The target is the sHSP domain of the mitochondrial 22 kDa heat shock protein from pea (Pisum sativum).

Target sequence: VLSAASRRGWDARETEDALFLRLDMPGLGKEDVKISVEQNTLTIKGEEGAKESEEKEKSGRRFSSRIDLPEKLYKIDVIKAEMKNGVLKVTVPKMKEEERNNVINVKVD

Starting nanobody, numbered sequentially along the chain: EVQLVESGGGLVQPGRSLTLSCAASGFILKIIYMGWYRQAPGKQRELVAAILERGIYYADSVKGRFTISRDNAKNSIYLQMNSLRPEDTALYYCAALIVTRGGPGTYWGQGTQVTVSS

This is the structural model for those sequences.
Amino acid sequence: VLSAASRRGWDARETEDALFLRLDMPGLGKEDVKISVEQNTLTIKGEEGAKESEEKEKSGRRFSSRIDLPEKLYKIDVIKAEMKNGVLKVTVPKMKEEERNNVINVKVD
Amino acid sequence: EVQLVESGGGLVQPGRSLTLSCAASGFILKIIYMGWYRQAPGKQRELVAAILERGIYYADSVKGRFTISRDNAKNSIYLQMNSLRPEDTALYYCAALIVTRGGPGTYWGQGTQVTVSS
């Protein structure tokens, strides 16, 4: 069942130069989100309620997404991410043929 | 659940043509890209061609011989493979970055075999 009212949603759109991802993560700040790229896979993880004592308290909500970003299509070493007001925005620049990059870690702003 | 289903593989002689099809089905909100990978025995999987919302990619080894196209009404892509060579022999996989209710994710088909031999 598709319930638009119960989901905060996310979106993805592409321009000539970049793929833009938006993921709604209400209640999460940038310290609650981990974003990494390993072997061309972008992994986005978030856990609601994470704090200094995370190992002692369990969060109720988790966000997890794995996205394969072929290095022939995308510049994975310059992915940018920003978390503000519970919305994670990720920018993935598109690859030109003569440009190739290695695995990088993405910082959340 | 999203599924990608490939078809059109087969055995052909060098110099001949094949057309591969891949249809995406299920509850799809948006397709970011769809494309074709291939993997020959003992080799790494390689991206052959992909079609993005804006832009098309071809591997150098297939430029001028292969053409990717899309039918948005059917959520399908096609790979026209002309002037086939024995080195094109591989299992061809459809892959797509698709946005569903659960978020963006990458989906793969099971593959269709293309064999180019005399």
């Amino acid at each position: 069942v598709l319930s638009a009212a119960s989901r905060r949603g996310w979106d993805a759109r592409e321009t000539e130069d970049a793929l833009f991802l938006r993921l709604d993560m209400p209640g999460l700040g940038k310290e609650d989100v981990k974003i990494s790229v390993e072997q061309n896979t972008l992994t986005i993880k978030g856990e609601e309620g994470a704090k200094e004592s995370e190992e002692k308290e369990k969060s109720g909500r988790r966000f997890s997404s794995r996205i394969d970003l072929p290095e022939k299509l995308y510049k994975i070493d310059v992915i940018k991410a920003e978390m503000k007001n519970g919305v994670l925005k990720v920018t993935v620049p598109k690859m030109k043929e003569e440009e190739r990059n290695n695995v990088i870690n993405v910082k959340v702003d | 659940e999203v599924q990608l289903v490939e078809s059109g593989g087969g055995l052909v002689q060098p110099g001949r043509s094949l057309t591969l099809s891949c249809a995406a089905s299920g509850f799809i909100l948006k397709i970011i890209y769809m494309g074709w990978y291939r993997q020959a025995p003992g080799k790494q999987r390689e991206l052959v061609a992909a079609i993005l919302e804006r832009g098309i990619y071809y591997a150098d080894s297939v430029k001028g011989r292969f053409t990717i196209s899309r039918d948005n009404a059917k959520n399908s892509i096609y790979l026209q493979m002309n002037s086939l060579r024995p080195e094109d022999t591989a299992l061809y996989y459809c892959a797509a970055l698709i946005v569903t209710r659960g978020g963006p994710g990458t989906y793969w088909g099971q593959g269709t075999q293309v064999t180019v031999s005399s």

Nothing here is measured: all structures and binding effects are computational predictions.

The first trial pairs Y57D with R101G. The binder's Y57, in CDR2, rests against target K72 and L73, while its R101, in CDR3, sits near the similarly charged target R7. With both mutations, the binder is expected to bind far less tightly. No reliable bound structure emerges, so contacts cannot say which change is responsible. The starting design remains the reference, the best design so far and the base for the next trial.

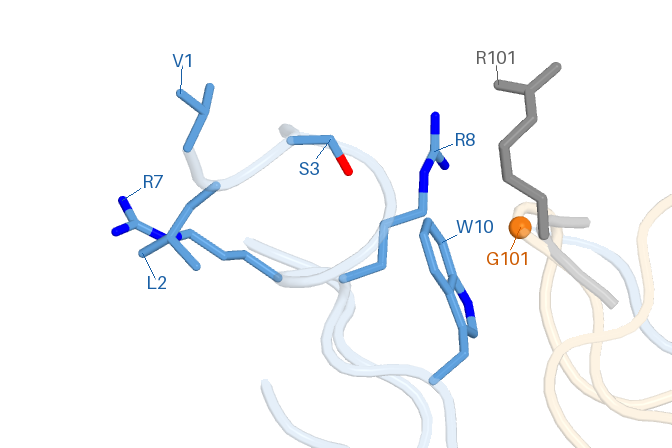
R101G near target R7, R8 and W10, with the old side chain gray, the new residue orange and the target blue. Each close-up shows one of several predicted models, with close polar atoms joined by dashes; the text goes by what most predictions agree on, which may be fewer bonds.

Next comes T100I in CDR3, where the threonine only grazes target W10. T100I is predicted to improve binding and joins the reference. The isoleucine also just brushes W10. A greasier side chain may suit the tryptophan's surroundings, but the contacts don't explain the gain.

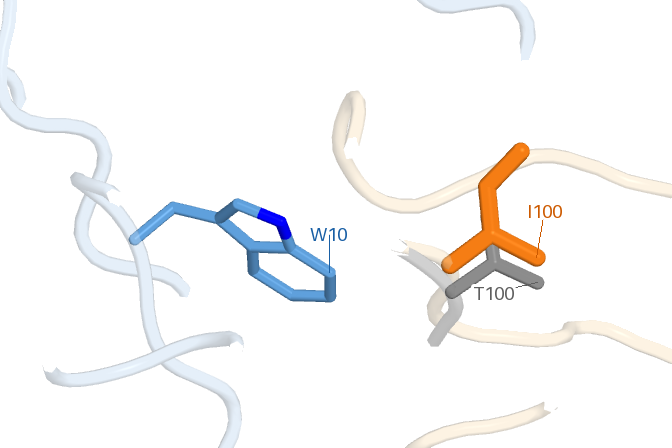
T100I beside target W10.

R101G is now tried alone, removing an arginine that lightly touches target R8 and W10. Following this mutation, the binder is modelled to bind about as strongly as before, so R101 stays. The glycine backbone hydrogen-bonds to W10, and other contacts are both gained and lost. This points to Y57D as the likelier cause of the first trial's drop.

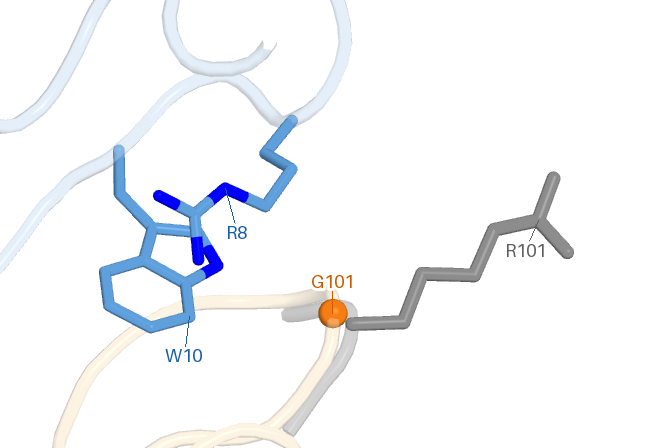
R101G with target R8 and W10.

The next trial combines R101G with R54E. In CDR2, R54 lies against target T15 and E16, with backbone hydrogen bonds to E14 and K94. With this pair, the binder is expected to bind less tightly, and neither is kept. G101 bonds to target R8 through its backbone, while E54 loses the E14 bond and puts a negative charge beside E16. Repulsion is a plausible cause, though R54E is not tested alone.

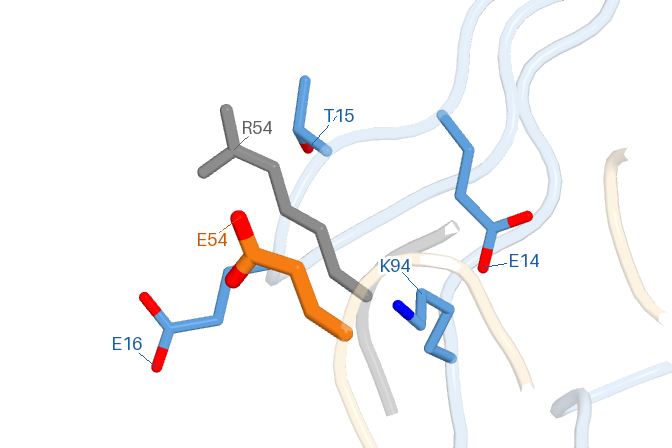
R54E among target E14, T15, E16 and K94.

L52H and P104V change two loops at once. L52, in CDR2, contacts target E14 and L73, and P104, in CDR3, contacts target W10 and I67. The pair weakens predicted binding and is dropped. H52 makes only glancing contact, and V104 trades target I67 for D11. Both give up a hydrophobic partner, so either could be responsible.

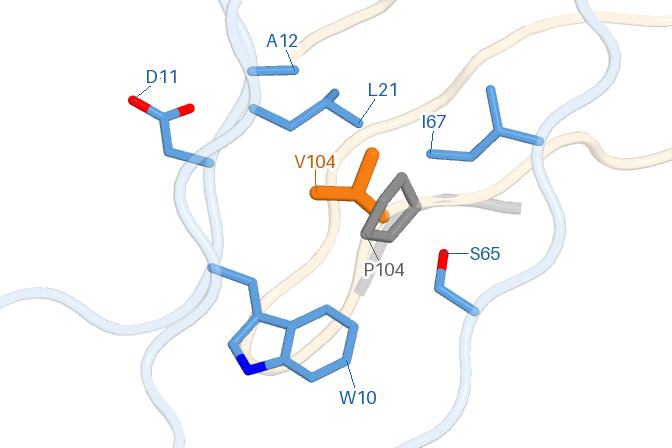
P104V with target W10, D11, S65 and I67.

Y33I replaces a CDR1 tyrosine that nestles against target P70, L73 and Y74 and hydrogen-bonds to the D68 backbone. Following Y33I, computed binding is weaker, so the tyrosine stays. Isoleucine loses the hydrogen bond and hardly reaches L73 and Y74. It is probably too short to cover this patch.

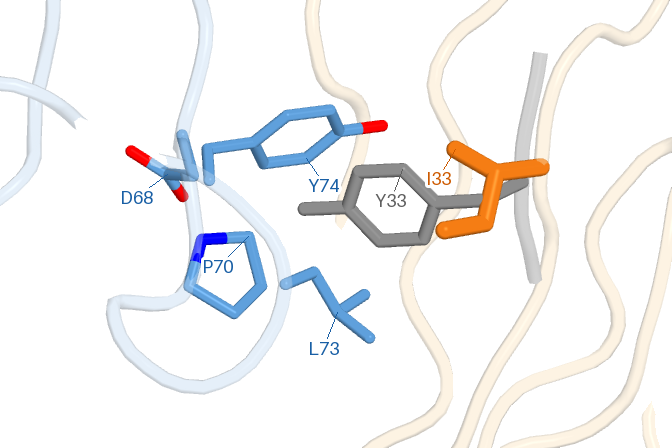
Y33I facing target D68, P70, L73 and Y74.

A50L enlarges a CDR2 alanine that touches target L73. With A50L, the binder is expected to bind about as tightly, and the reference is unchanged. Leucine still meets L73, but the binder's Y33 loses target P70 and Y74. The extra bulk seems to redistribute contacts without a net benefit.

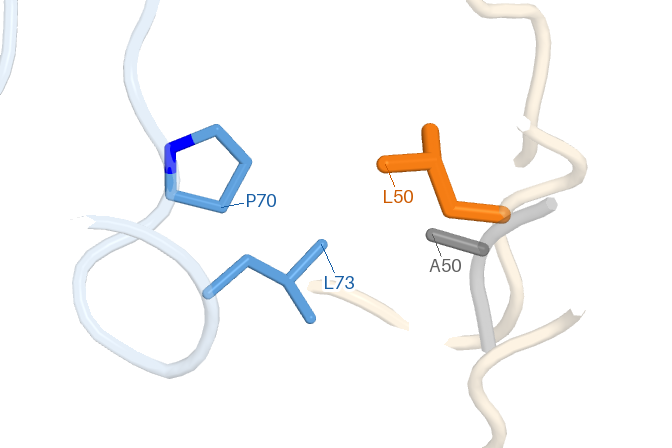
A50L next to target P70 and L73.

V99L comes with I100T, which restores the original threonine. In CDR3, V99 leans on target W10, which I100 only skims. Together they improve predicted binding and make the new reference. L99 reaches target D11 as well as W10, while T100 has no lasting contact. Leucine's longer reach is an appealing explanation, but no trial isolates it.

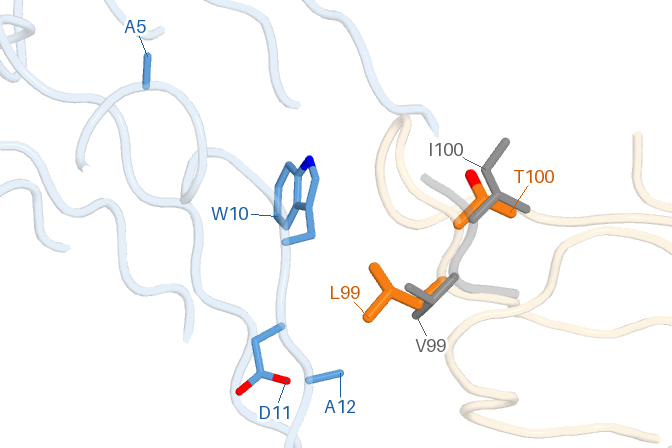
V99L and I100T near target W10, D11 and A12.

E53Y removes a CDR2 glutamate that sits against target E14 despite their matching charges. Following E53Y, the binder is predicted to bind more weakly, and the mutation is discarded. Tyrosine contacts target E14 and T15, but binder residues Y33 and A50 both lose target L73. Accommodating the ring may cost more than relieving the repulsion gains.

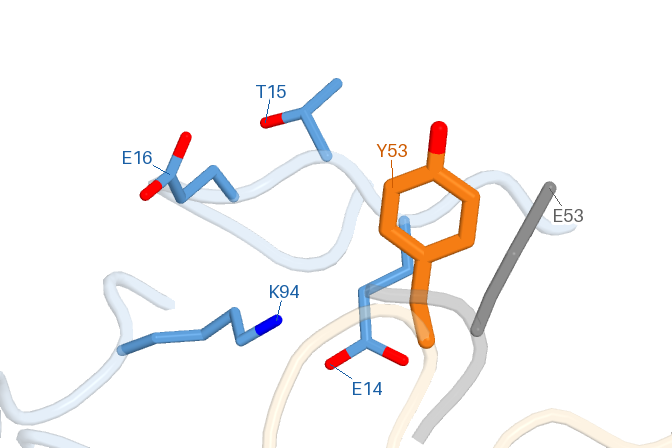
E53Y with target E14, T15, E16 and K94.

E53R instead reverses the charge facing target E14. With arginine there, binding is expected to be about as tight, so E53 remains. R53 contacts E14 and makes a backbone hydrogen bond to it, but forms no salt bridge. Charge at this position seems to matter less than the neighbouring acids suggest.

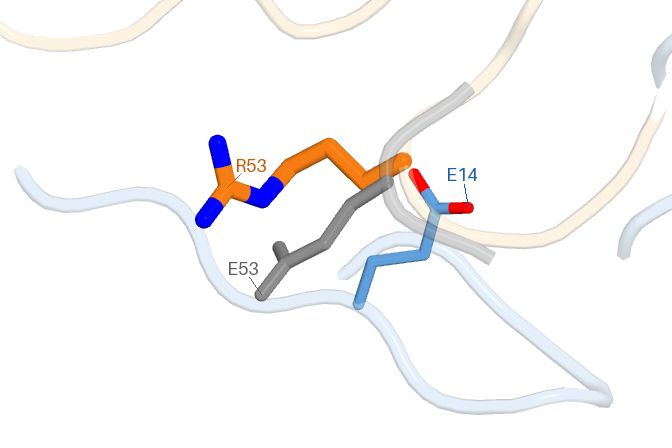
E53R beside target E14.

Y57E changes the CDR2 tyrosine that now spans target K72, L73 and R100. It greatly weakens predicted binding and is rejected. Glutamate keeps L73 and forms a salt bridge with R100, but loses K72, and the binder's Y33 slips off L73. A charge pair is apparently a poor substitute for the ring's broad surface, which fits the earlier trial containing Y57D.

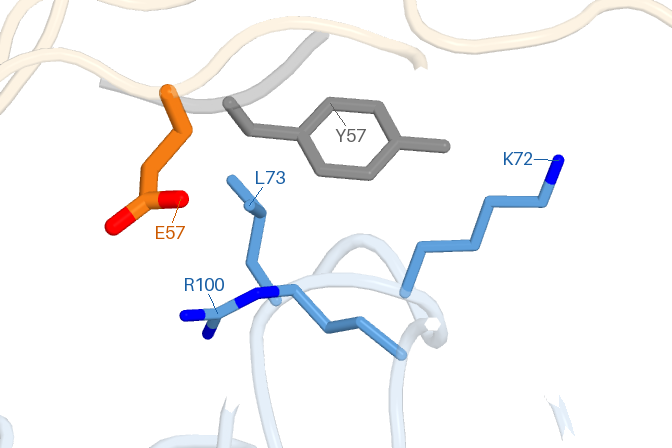
Y57E among target K72, L73 and R100.

Y33I returns on the updated reference, where the tyrosine still engages target D68, P70, L73 and Y74. Following the swap, modelled binding is again weaker, and Y33 is retained. This time isoleucine touches target E14 and Y74, but it misses D68, P70 and L73, again suggesting inadequate reach.

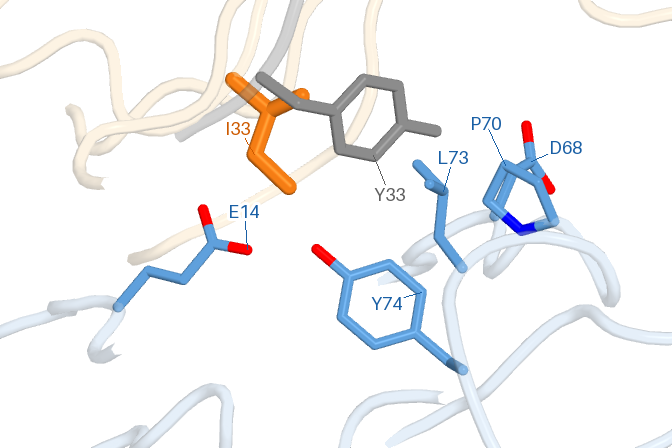
Y33I with target E14, D68, P70, L73 and Y74.

R54V puts a small, neutral side chain where the CDR2 arginine lies along target T15 and E16. With R54V, the binder is expected to hold on about as tightly, and the reference stands. Valine preserves both contacts and the backbone hydrogen bonds to target E14 and K94. This position probably works mainly through its backbone, with little need for a positive charge.

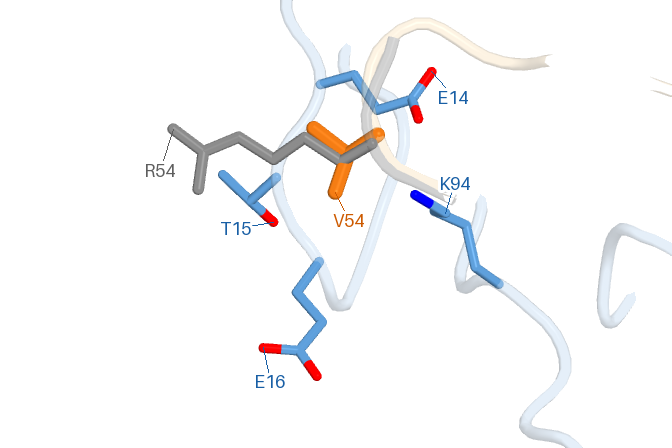
R54V alongside target E14, T15, E16 and K94.

I32Y alters a CDR1 isoleucine seated on target A12 and L19. The mutation sharply weakens predicted binding and is not kept. The complex can no longer be modelled with confidence, so there are no new contacts to inspect. One guess is that tyrosine is too large for this hydrophobic spot.

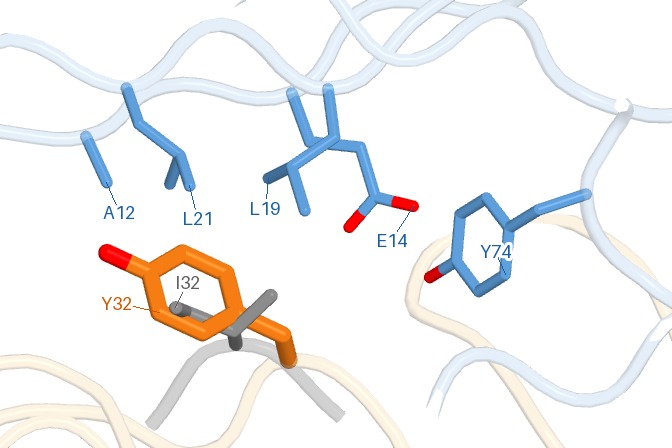
I32Y near target A12, E14, L19, L21 and Y74.

Y33W offers a larger ring to the tyrosine's partners, target D68, P70, L73 and Y74. Following Y33W, computed binding is about as strong as before, and Y33 stays. Tryptophan keeps all these contacts, including the hydrogen bond to the D68 backbone. Either aromatic side chain appears able to cover the patch and donate that bond.

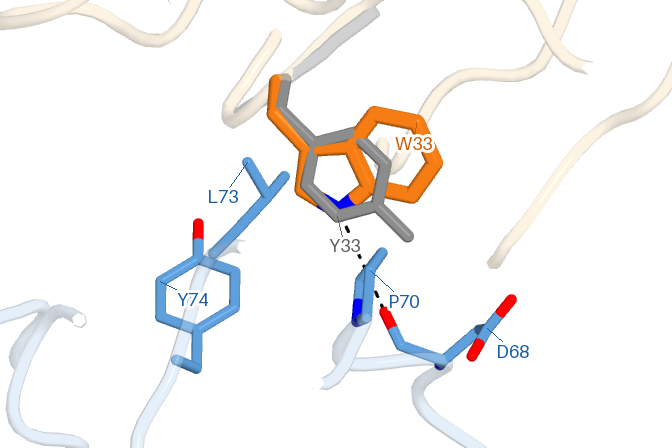
Y33W against target D68, P70, L73 and Y74.

Y33V presents a small, branched side chain to that same target patch. With valine, the binder is expected to bind less tightly, so the reference holds. V33 makes no bond to target D68 and only skirts L73 and Y74. As with isoleucine, being hydrophobic seems insufficient without the size of a ring.

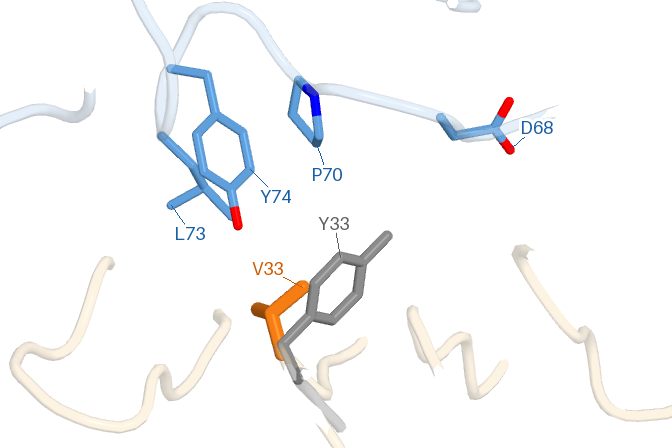
Y33V facing target D68, P70, L73 and Y74.

A50R puts a long, charged side chain in place of the alanine touching target L73. It weakens predicted binding and is set aside. Arginine forms a salt bridge with target D68, hydrogen-bonds to Y74 and contacts P70 and L73. However, the binder shifts, pulling its I32 off target L19 and its Y33 off P70. Those losses may outweigh the local gains.

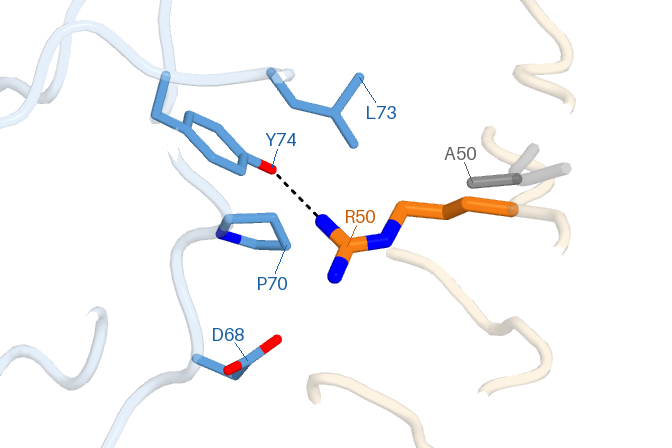
A50R among target D68, P70, L73 and Y74.

T106N changes a CDR3 threonine that touches target D68 and hydrogen-bonds to its backbone. Following T106N, the binder is predicted to bind more strongly, and this becomes the reference. Asparagine makes the same contacts. Elsewhere, the binder's L52 gains target K94 and its Y33 loses the bond to D68, so the contacts offer no clear explanation.

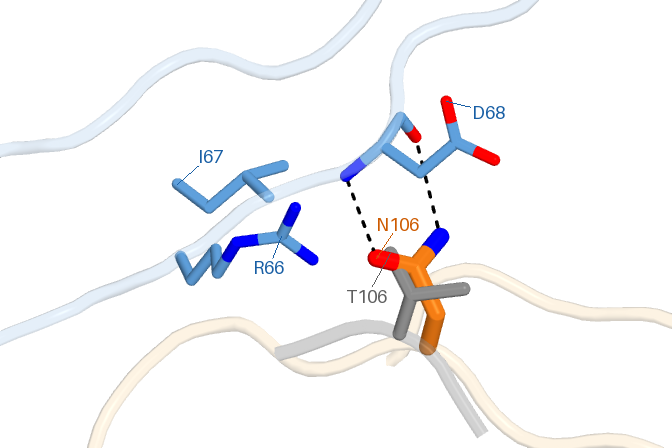
T106N beside target R66, I67 and D68.

P104I replaces the CDR3 proline resting on target W10 and I67. It has essentially no effect on predicted binding and is not adopted. Isoleucine keeps both partners and adds target L21, suggesting that hydrophobic contact matters more here than proline's rigidity.

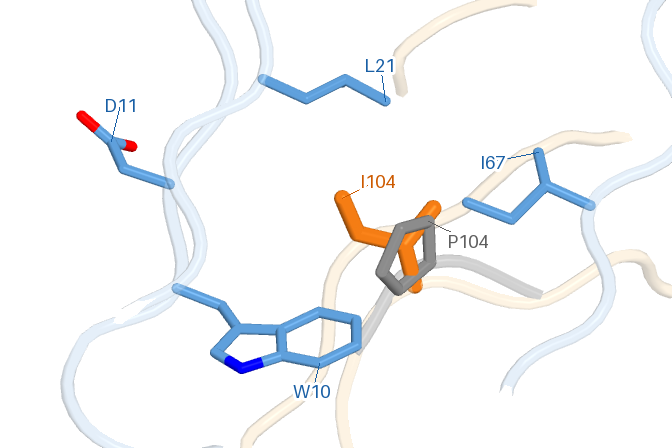
P104I with target W10, D11, L21 and I67.

The best design overall differs from the start by V99L and T106N. It is predicted to bind far more strongly than the starting nanobody, and its interface is modelled with confidence.

Final sequence: EVQLVESGGGLVQPGRSLTLSCAASGFILKIIYMGWYRQAPGKQRELVAAILERGIYYADSVKGRFTISRDNAKNSIYLQMNSLRPEDTALYYCAALILTRGGPGNYWGQGTQVTVSS

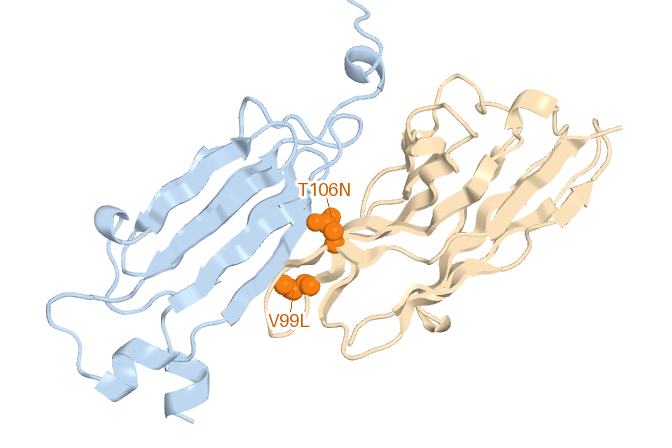
The final complex, with the target pale blue, the binder pale orange and the side chains changed by V99L and T106N as orange spheres.

The predictions favor a binder that covers the target's surface around P70, K72, L73 and Y74 with aromatic rings: tyrosine or tryptophan at binder position 33 and tyrosine at 57, supported by L52 and alanine or leucine at 50. They also favor keeping the binder's I32 against target A12 and L19, and hydrophobic CDR3 residues against target W10, with leucine at 99 and proline or isoleucine at 104. Polar contacts largely involve backbone atoms. Asparagine at binder position 106 bonds to the target's D68 backbone, and position 54 makes its backbone bonds with either arginine or valine.

The binder changes to avoid, on these predictions, are acids at 57 and probably 54, short branched side chains at 33, tyrosine at 32 or 53, and arginine at 50. On this target, a new salt bridge does not appear to repay lost hydrophobic packing.